Our target was a bacterial toxin. The site on it was mostly helical, a patch of aromatic and aliphatic side chains accompanied by many acidic ones.

The target sequence was: MSPPAYRLTKAAEDDLARLYEWGIDHFGAEAADIYYDRMITRLESIAEEPMLWQSVDHIRPGYRRSVLKAHSIYYQIAAEHVLIVRILSRENPATSLPDAD

We began with this 85-residue minibinder: MKALNALKKELRNEKEVSDIISKYSLATSFKVMKKMVHSDKKKVKELVKTGLVSDEDKEELKELVKARTKVMVRMKIAVKNSENQ

Modelled complex:
């Protein structure tokens, strides 16, 4: 069976926790669970076809981005896995731009 | 407030989390942790509604819940990885 599909940085794990808790606070536990499962499914899709999504070298060299509803998933392709680096709200793109410095 | 201190103590209980992990399979531990996080957030929401919780304590409660939510998030990822192995 297949190799490991993806891994998350500690920052991306924090981003997921924030996303989940925000969903509970604003839409309730059931909706948050559904969105979280969609996010995990998207991460699996990224790992399966990492070249499908857009390169964003102009923001940060070596990065790609996949957009799911209100969030942008930033990742890198490593030798043995896809590394999910950040999962950031599209509502606050300034957070991404300073990190690109 | 006695209820505030009791909730903080509950949310800081690392032994409860480690007991869940050691007692159950990874998949079951995730389900138990998910229920715990939902309960945590409900308890914090109800306490904050009293109007007796300072902004500082609200932020502390949010951080305590987030720490446990991060454990749950890691478990979900590990479950998916083990299913793909």
């Amino acid at each position: 069976m297949s190799p490991p599909a993806y891994r998350l940085t500690k920052a991306a794990e924090d981003d997921l926790a924030r996303l989940y808790e925000w969903g509970i606070d604003h839409f309730g536990a059931e909706a948050a669970d559904i969105y979280y499962d969609r996010m995990i499914t998207r991460l699996e899709s990224i790992a399966e076809e990492p070249m499908l999504w857009q390169s964003v070298d102009h923001i940060r060299p070596g990065y790609r981005r996949s957009v799911l509803k209100a969030h942008s998933i930033y990742y890198q392709i490593a030798a043995e896995h896809v590394l999910i680096v950040r999962i950031l709200s599209r509502e606050n793109p300034a957070t991404s731009l300073p990190d690109a410095d | 407030m006695k209820a505030l201190n009791a909730l903080k103590k509950e949310l800081r209980n690392e032994k409860e989390v480690s007991d869940i992990i050691s007692k159950y399979s990874l998949a079951t531990s995730f389900k138990v942790m998910k229920k715990m996080v939902h309960s945590d957030k409900k308890k914090v929401k109800e306490l904050v509604k009293t109007g007796l919780v300072s902004d500082e304590d609200k932020e502390e409660l949010k951080e305590l819940v987030k720490a446990r939510t991060k454990v749950m998030v890691r478990m979900k990822i590990a479950v998916k990885n083990s299913e793909n192995q």

All structures and binding outcomes here were computed, not measured. The binder met the toxin with its third and fourth helices. Every edit was to the binder, and each mutant was built on the best design so far, the current lead.

Once Lys34→Arg was introduced, the predicted interaction strengthened. Both side chains lay against target Asp33 from helix 3 and formed a salt bridge with it, so the contacts alone did not explain the gain. Arginine's broad guanidinium group may have paired better with the carboxylate. This mutant became the current lead.

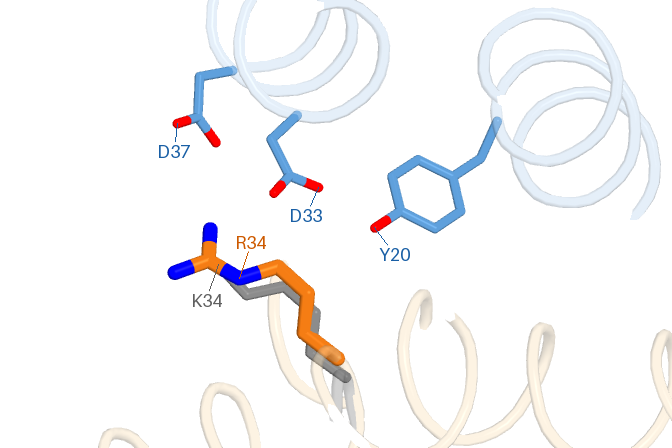
Lys34→Arg, with the old side chain gray, the new one orange, and target Tyr20, Asp33 and Asp37 blue. Each close-up shows one of several predicted models, with close polar atoms joined by dashes; the text goes by what most predictions agree on, which may be fewer bonds.

For Tyr24→Lys + His38→Lys, the computation gave far weaker binding. Binder Tyr24 sat in a loop without lasting target contact, whereas His38, on helix 3, hydrogen-bonded to target Tyr20 and Asp33 and touched Ala29. The mutant could not be placed reliably, and this pair alone could not assign blame.

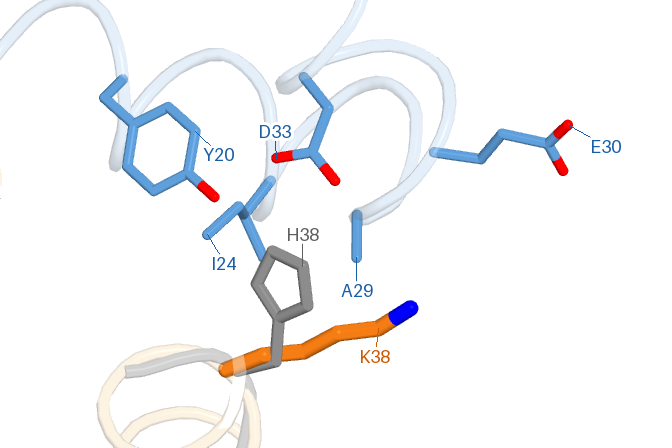
His38→Lys, overlaid on the earlier pose, near target Tyr20, Ala29 and Asp33.

For this binder, Val37→Met + Met72→Gln greatly hindered predicted binding. Val37, on helix 3, had grazed target Tyr20 and Ile24, while Met72, on helix 4, had rested against that same tyrosine. No dependable pose emerged. Extra bulk at 37 or polarity at 72 could each have disturbed the packing around the ring.

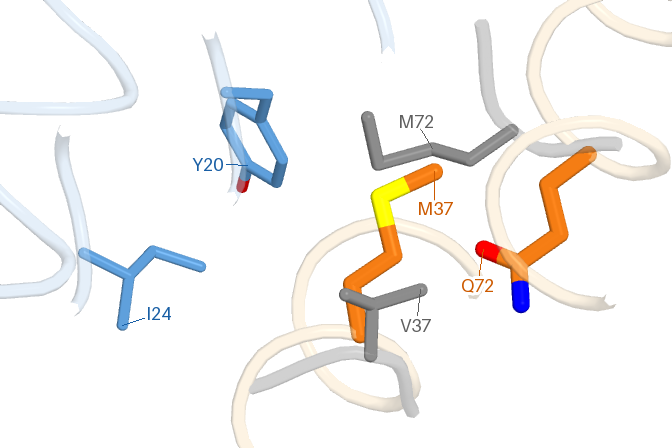
Val37→Met + Met72→Gln, overlaid on the earlier pose, near target Tyr20 and Ile24.

Predicted affinity following His38→Lys alone turned out far lower. The binding arrangement was again uncertain, and the loop edit was evidently not needed for a large loss. A flexible lysine probably could not reproduce the hydrogen bonds that histidine had made to both target Tyr20 and Asp33.

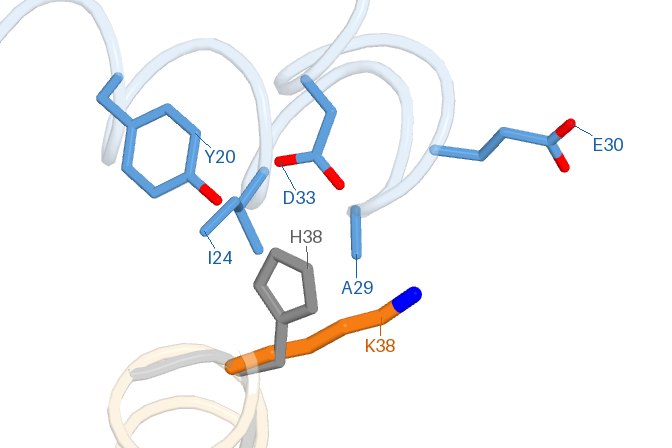
His38→Lys, superimposed on the earlier pose, with target Tyr20, Ala29 and Asp33.

Once Val73→Glu went in, the modelled interaction weakened sharply. This helix 4 valine had nestled among target Leu16, Ala17 and Tyr36. There was no trustworthy pose to inspect, but burying a carboxylate in that nonpolar patch, on an already acidic surface, was likely costly.

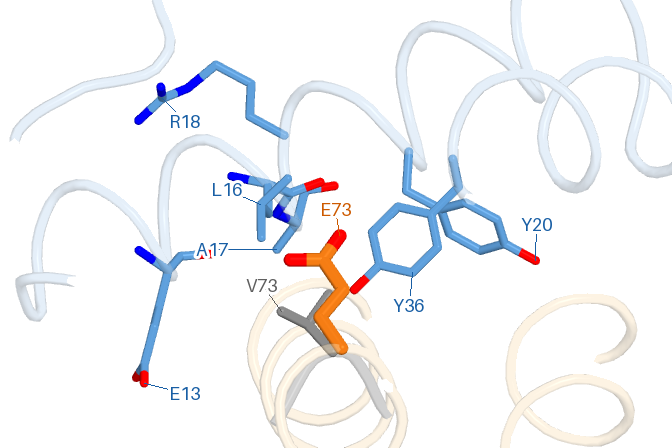
Val73→Glu, overlaid on the earlier pose, among target Leu16, Ala17 and Tyr36.

The calculation for Arg34→Met returned much weaker binding. Arginine had paired with target Asp33, and with methionine the binder's placement became unclear. Methionine kept a long side chain but had no charge, suggesting that the salt bridge mattered more than packing alone.

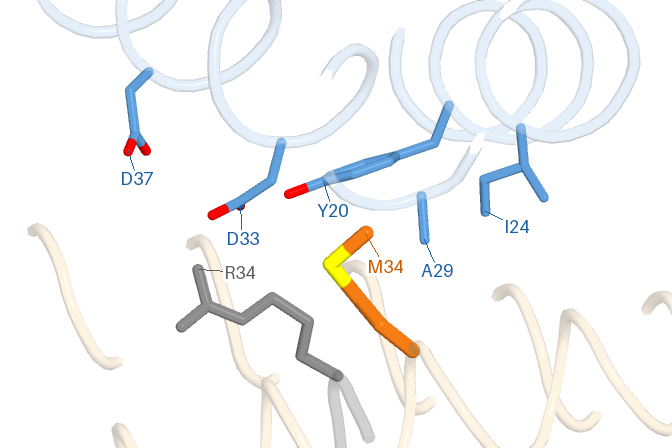
Arg34→Met beside target Tyr20, Asp33 and Asp37.

In this binder, Lys70→Thr + Met72→Gly was predicted to hinder binding severely. On helix 4, Lys70 had formed a salt bridge with target Asp14, and Met72 had leaned on target Tyr20. The new contacts could not be established. Lost charge, lost packing or glycine's tendency to loosen helices might each have contributed.

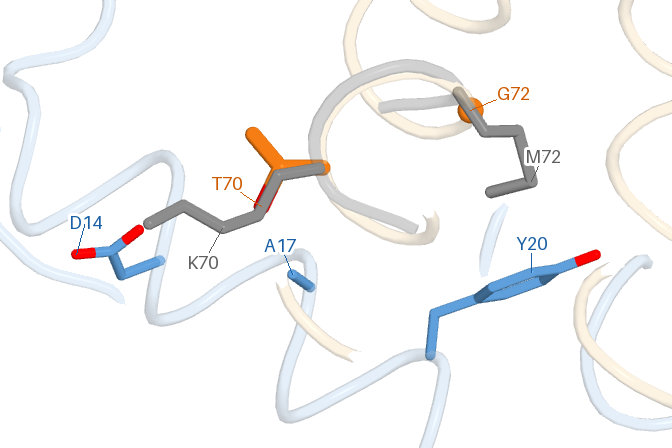
Lys70→Thr + Met72→Gly with target Asp14, Ala17 and Tyr20.

Following Arg74→Lys, computed affinity came out far lower. Arg74, on helix 4, had made a salt bridge to target Glu13 while lying near the like-charged target Lys10. The mutant had no reliable pose despite keeping the charge, so arginine's reach or hydrogen-bonding geometry was probably important.

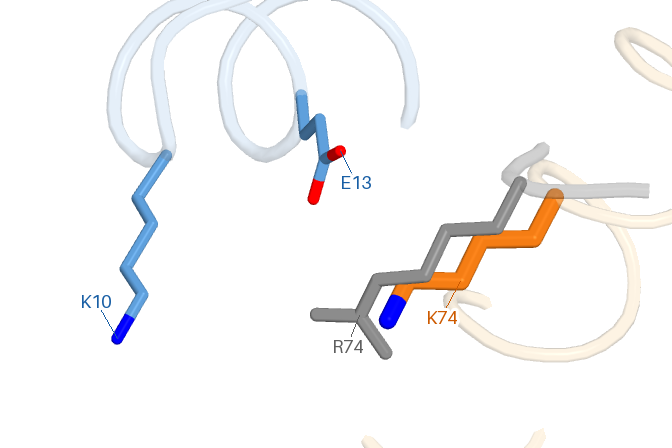
Arg74→Lys near target Lys10 and Glu13.

With Val37→Ile in place, the predicted interaction weakened greatly. Both residues only brushed target Tyr20 and Ile24, so the contacts left unexplained why one extra carbon cost so much.

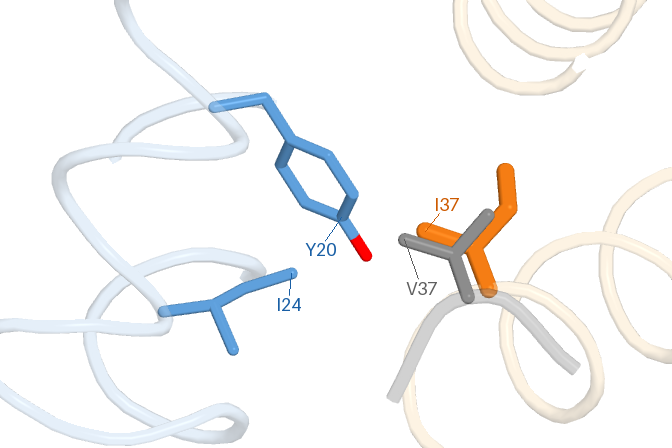
Val37→Ile beside target Tyr20 and Ile24.

For Lys66→His, the computation gave much tighter binding. On helix 4, lysine had formed a salt bridge with target Asp14 and a backbone hydrogen bond with Glu21, but sat close to the target's positive Arg18. Histidine hydrogen-bonded to both acids and packed against them, as well as against target Ala17 and Arg18. A compact, largely neutral ring plausibly relieved repulsion while fitting more closely. This mutant became the current lead.

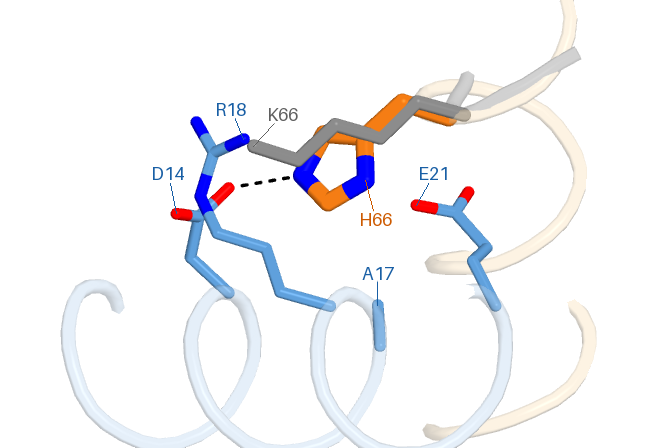
Lys66→His among target Asp14, Ala17, Arg18 and Glu21.

For this new lead, His66→Met + Val73→Met strongly hindered modelled binding. Met66 still touched target Ala17, Arg18 and Glu21 but lacked histidine's hydrogen bonds. Met73 kept valine's neighbours and also reached target Tyr20. Some contacts appeared elsewhere, while binder Arg74 and Ile77 lost their packing against target Glu13 and Leu8, respectively. Either the missing hydrogen bonds or crowding at 73 could have contributed.

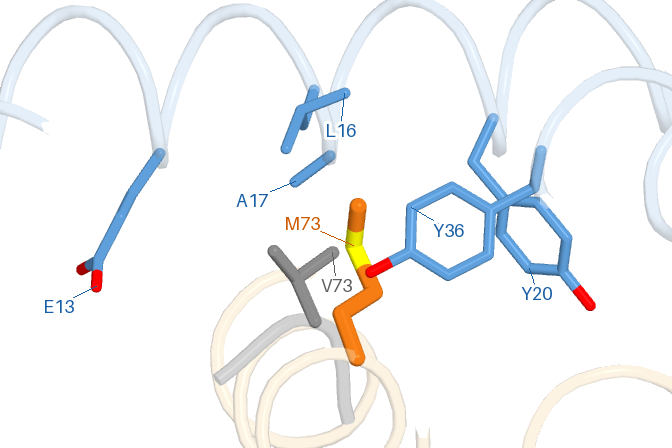
Val73→Met among target Leu16, Ala17, Tyr20 and Tyr36.

Expected affinity following Lys41→Ala turned out about the same. This helix 3 lysine had lain along target Glu21 and Ile24 and paired with Asp25. Alanine kept only the Ile24 contact, while binder Val37 settled against target Tyr20. That salt bridge therefore seemed dispensable, but the current lead kept its lysine.

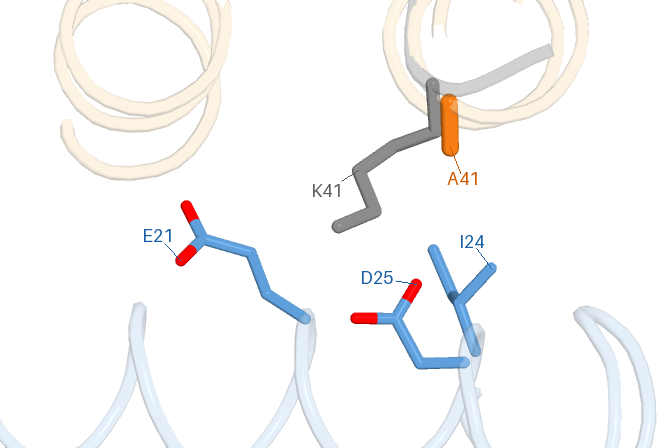
Lys41→Ala near target Glu21, Ile24 and Asp25.

Once Thr69→Asn was introduced, the computed interaction weakened dramatically. From helix 4, both residues touched target Ala17 and Glu21 and hydrogen-bonded to the latter, and asparagine added a bond to the Ala17 backbone. Elsewhere, some packing was gained, and binder Val73 lost its backbone hydrogen bond to target Tyr36. These shifts did not readily explain so large a drop, though asparagine's poor fit to helices may have played a part.

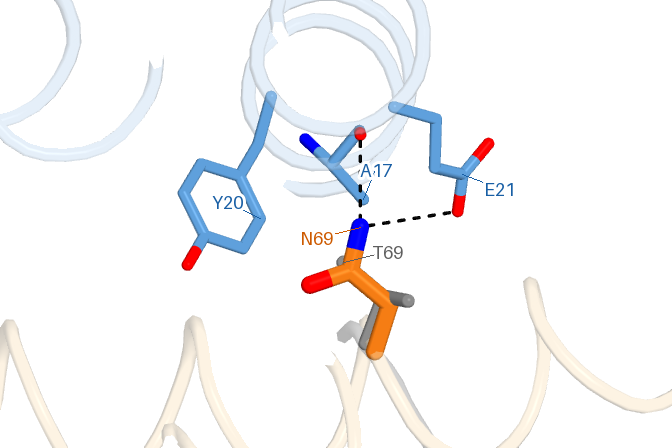
Thr69→Asn with target Ala17, Tyr20 and Glu21.

The calculation for Lys76→Tyr showed essentially unaltered binding. On helix 4, lysine had rested on target Tyr36 and formed a salt bridge with Asp37. Tyrosine kept the first contact, hydrogen-bonded to the acid and added target Ile40, perhaps trading charge for packing. The bond between binder Val73 and target Tyr36 vanished here too, without evident cost. The edit was not carried forward.

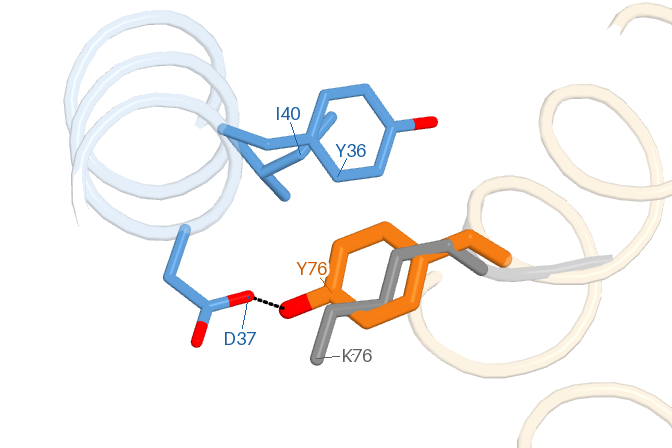
Lys76→Tyr beside target Tyr36, Asp37 and Ile40.

For this binder, Phe30→Glu + Met75→Leu helped predicted binding. Neither original residue had consistently touched the toxin. Glu30, on helix 3, now just skimmed target Tyr36, and Leu75, on helix 4, still made no lasting contact. However, binder Arg34 gained packing against target Tyr36 and a salt bridge to Asp37, and binder Val37 met target Tyr20, although binder Val73 lost its backbone hydrogen bond. The benefit was probably indirect and could not be credited to either edit alone. Both entered the current lead.

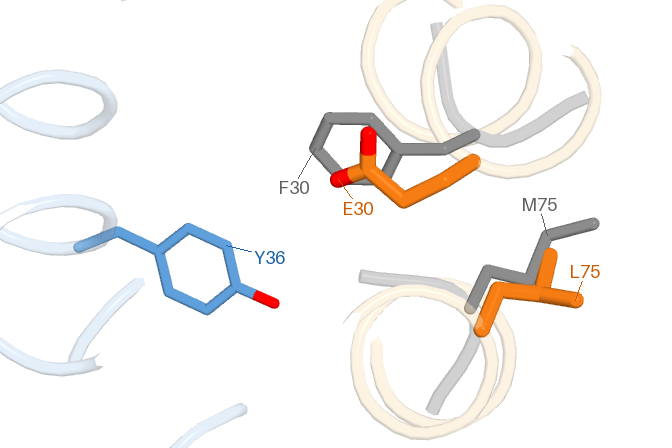
Phe30→Glu + Met75→Leu with target Tyr36.

Following Val73→Met on its own, modelled affinity turned out lower. Methionine retained target Leu16, Ala17 and Tyr36 but exchanged Glu13 for Tyr20. Binder Arg34 and Val37 lost their packing against target Tyr36 and Tyr20, respectively. Together with the glutamate result, this suggested that the position needed something both small and nonpolar.

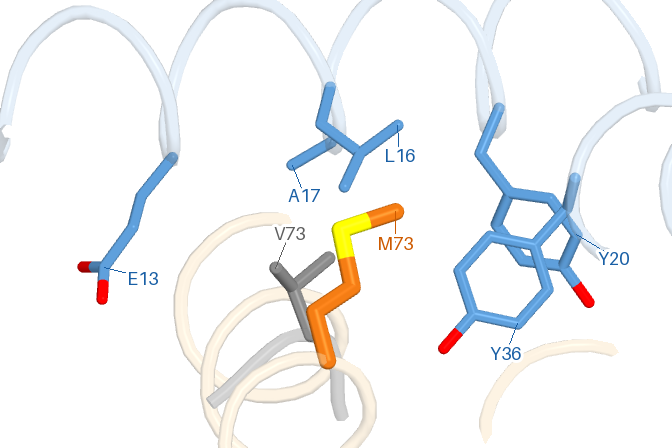
Val73→Met with target Glu13, Leu16, Ala17, Tyr20 and Tyr36.

Once Ile77→Arg went in, the predicted interaction weakened greatly. This helix 4 isoleucine had sat against Tyr6 and Leu8 in the target's strand. Arginine kept Leu8, reached target Ile40 and paired with Glu13, but gave up Tyr6. Binder Arg34 also lost its packing and its salt bridge to target Asp37. The new charge pair apparently could not repay the disturbed fit.

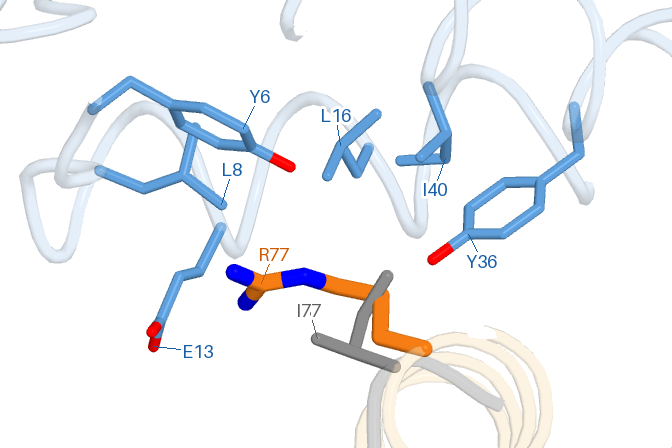
Ile77→Arg, with the old binder overlaid on the new pose, near target Tyr6, Leu8, Glu13 and Ile40.

The best design overall thus carried Phe30→Glu + Lys34→Arg + Lys66→His + Met75→Leu. Its interface was modelled with confidence, and its predicted binding was far better than at the start.

Its sequence was: MKALNALKKELRNEKEVSDIISKYSLATSEKVMRKMVHSDKKKVKELVKTGLVSDEDKEELKELVHARTKVMVRLKIAVKNSENQ

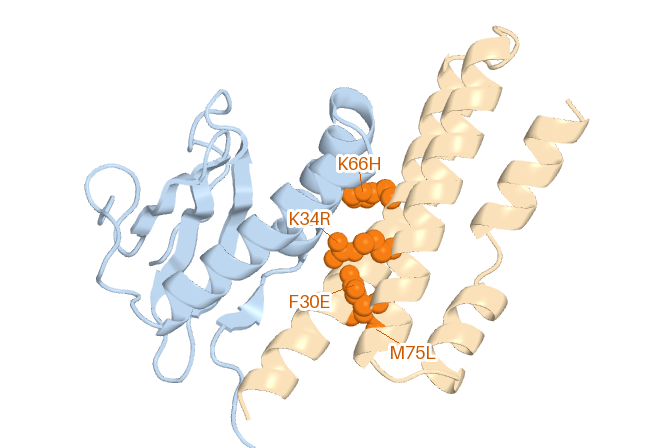
The whole final complex, target pale blue and binder pale orange, with side chains that differ from the start as orange spheres.

So what did this toxin want from a binder? The predictions favored a closely fitted nonpolar centre, with a small valine at 73 against target Leu16, Ala17 and Tyr36, and isoleucine at 77 against target Tyr6 and Leu8. Methionine at 72 probably belonged there too, although it was never edited alone. Around that centre they favored arginines at 34 and 74, the first for target Asp33 and Asp37 and the second for target Glu13. They also favored hydrogen-bonding histidines at 38, for target Tyr20 and Asp33, and at 66, for target Asp14 and Glu21.

Binder Val37 and Thr69 were best left alone, Glu30 and Leu75 helped as a pair, and positions 41 and 76 tolerated alanine and tyrosine, respectively. The predictions argued against charge at 73 or 77, extra bulk at 37 or 73, and a lysine beside target Arg18. Even on this acidic surface, the shape of a side chain appeared to matter as much as its charge.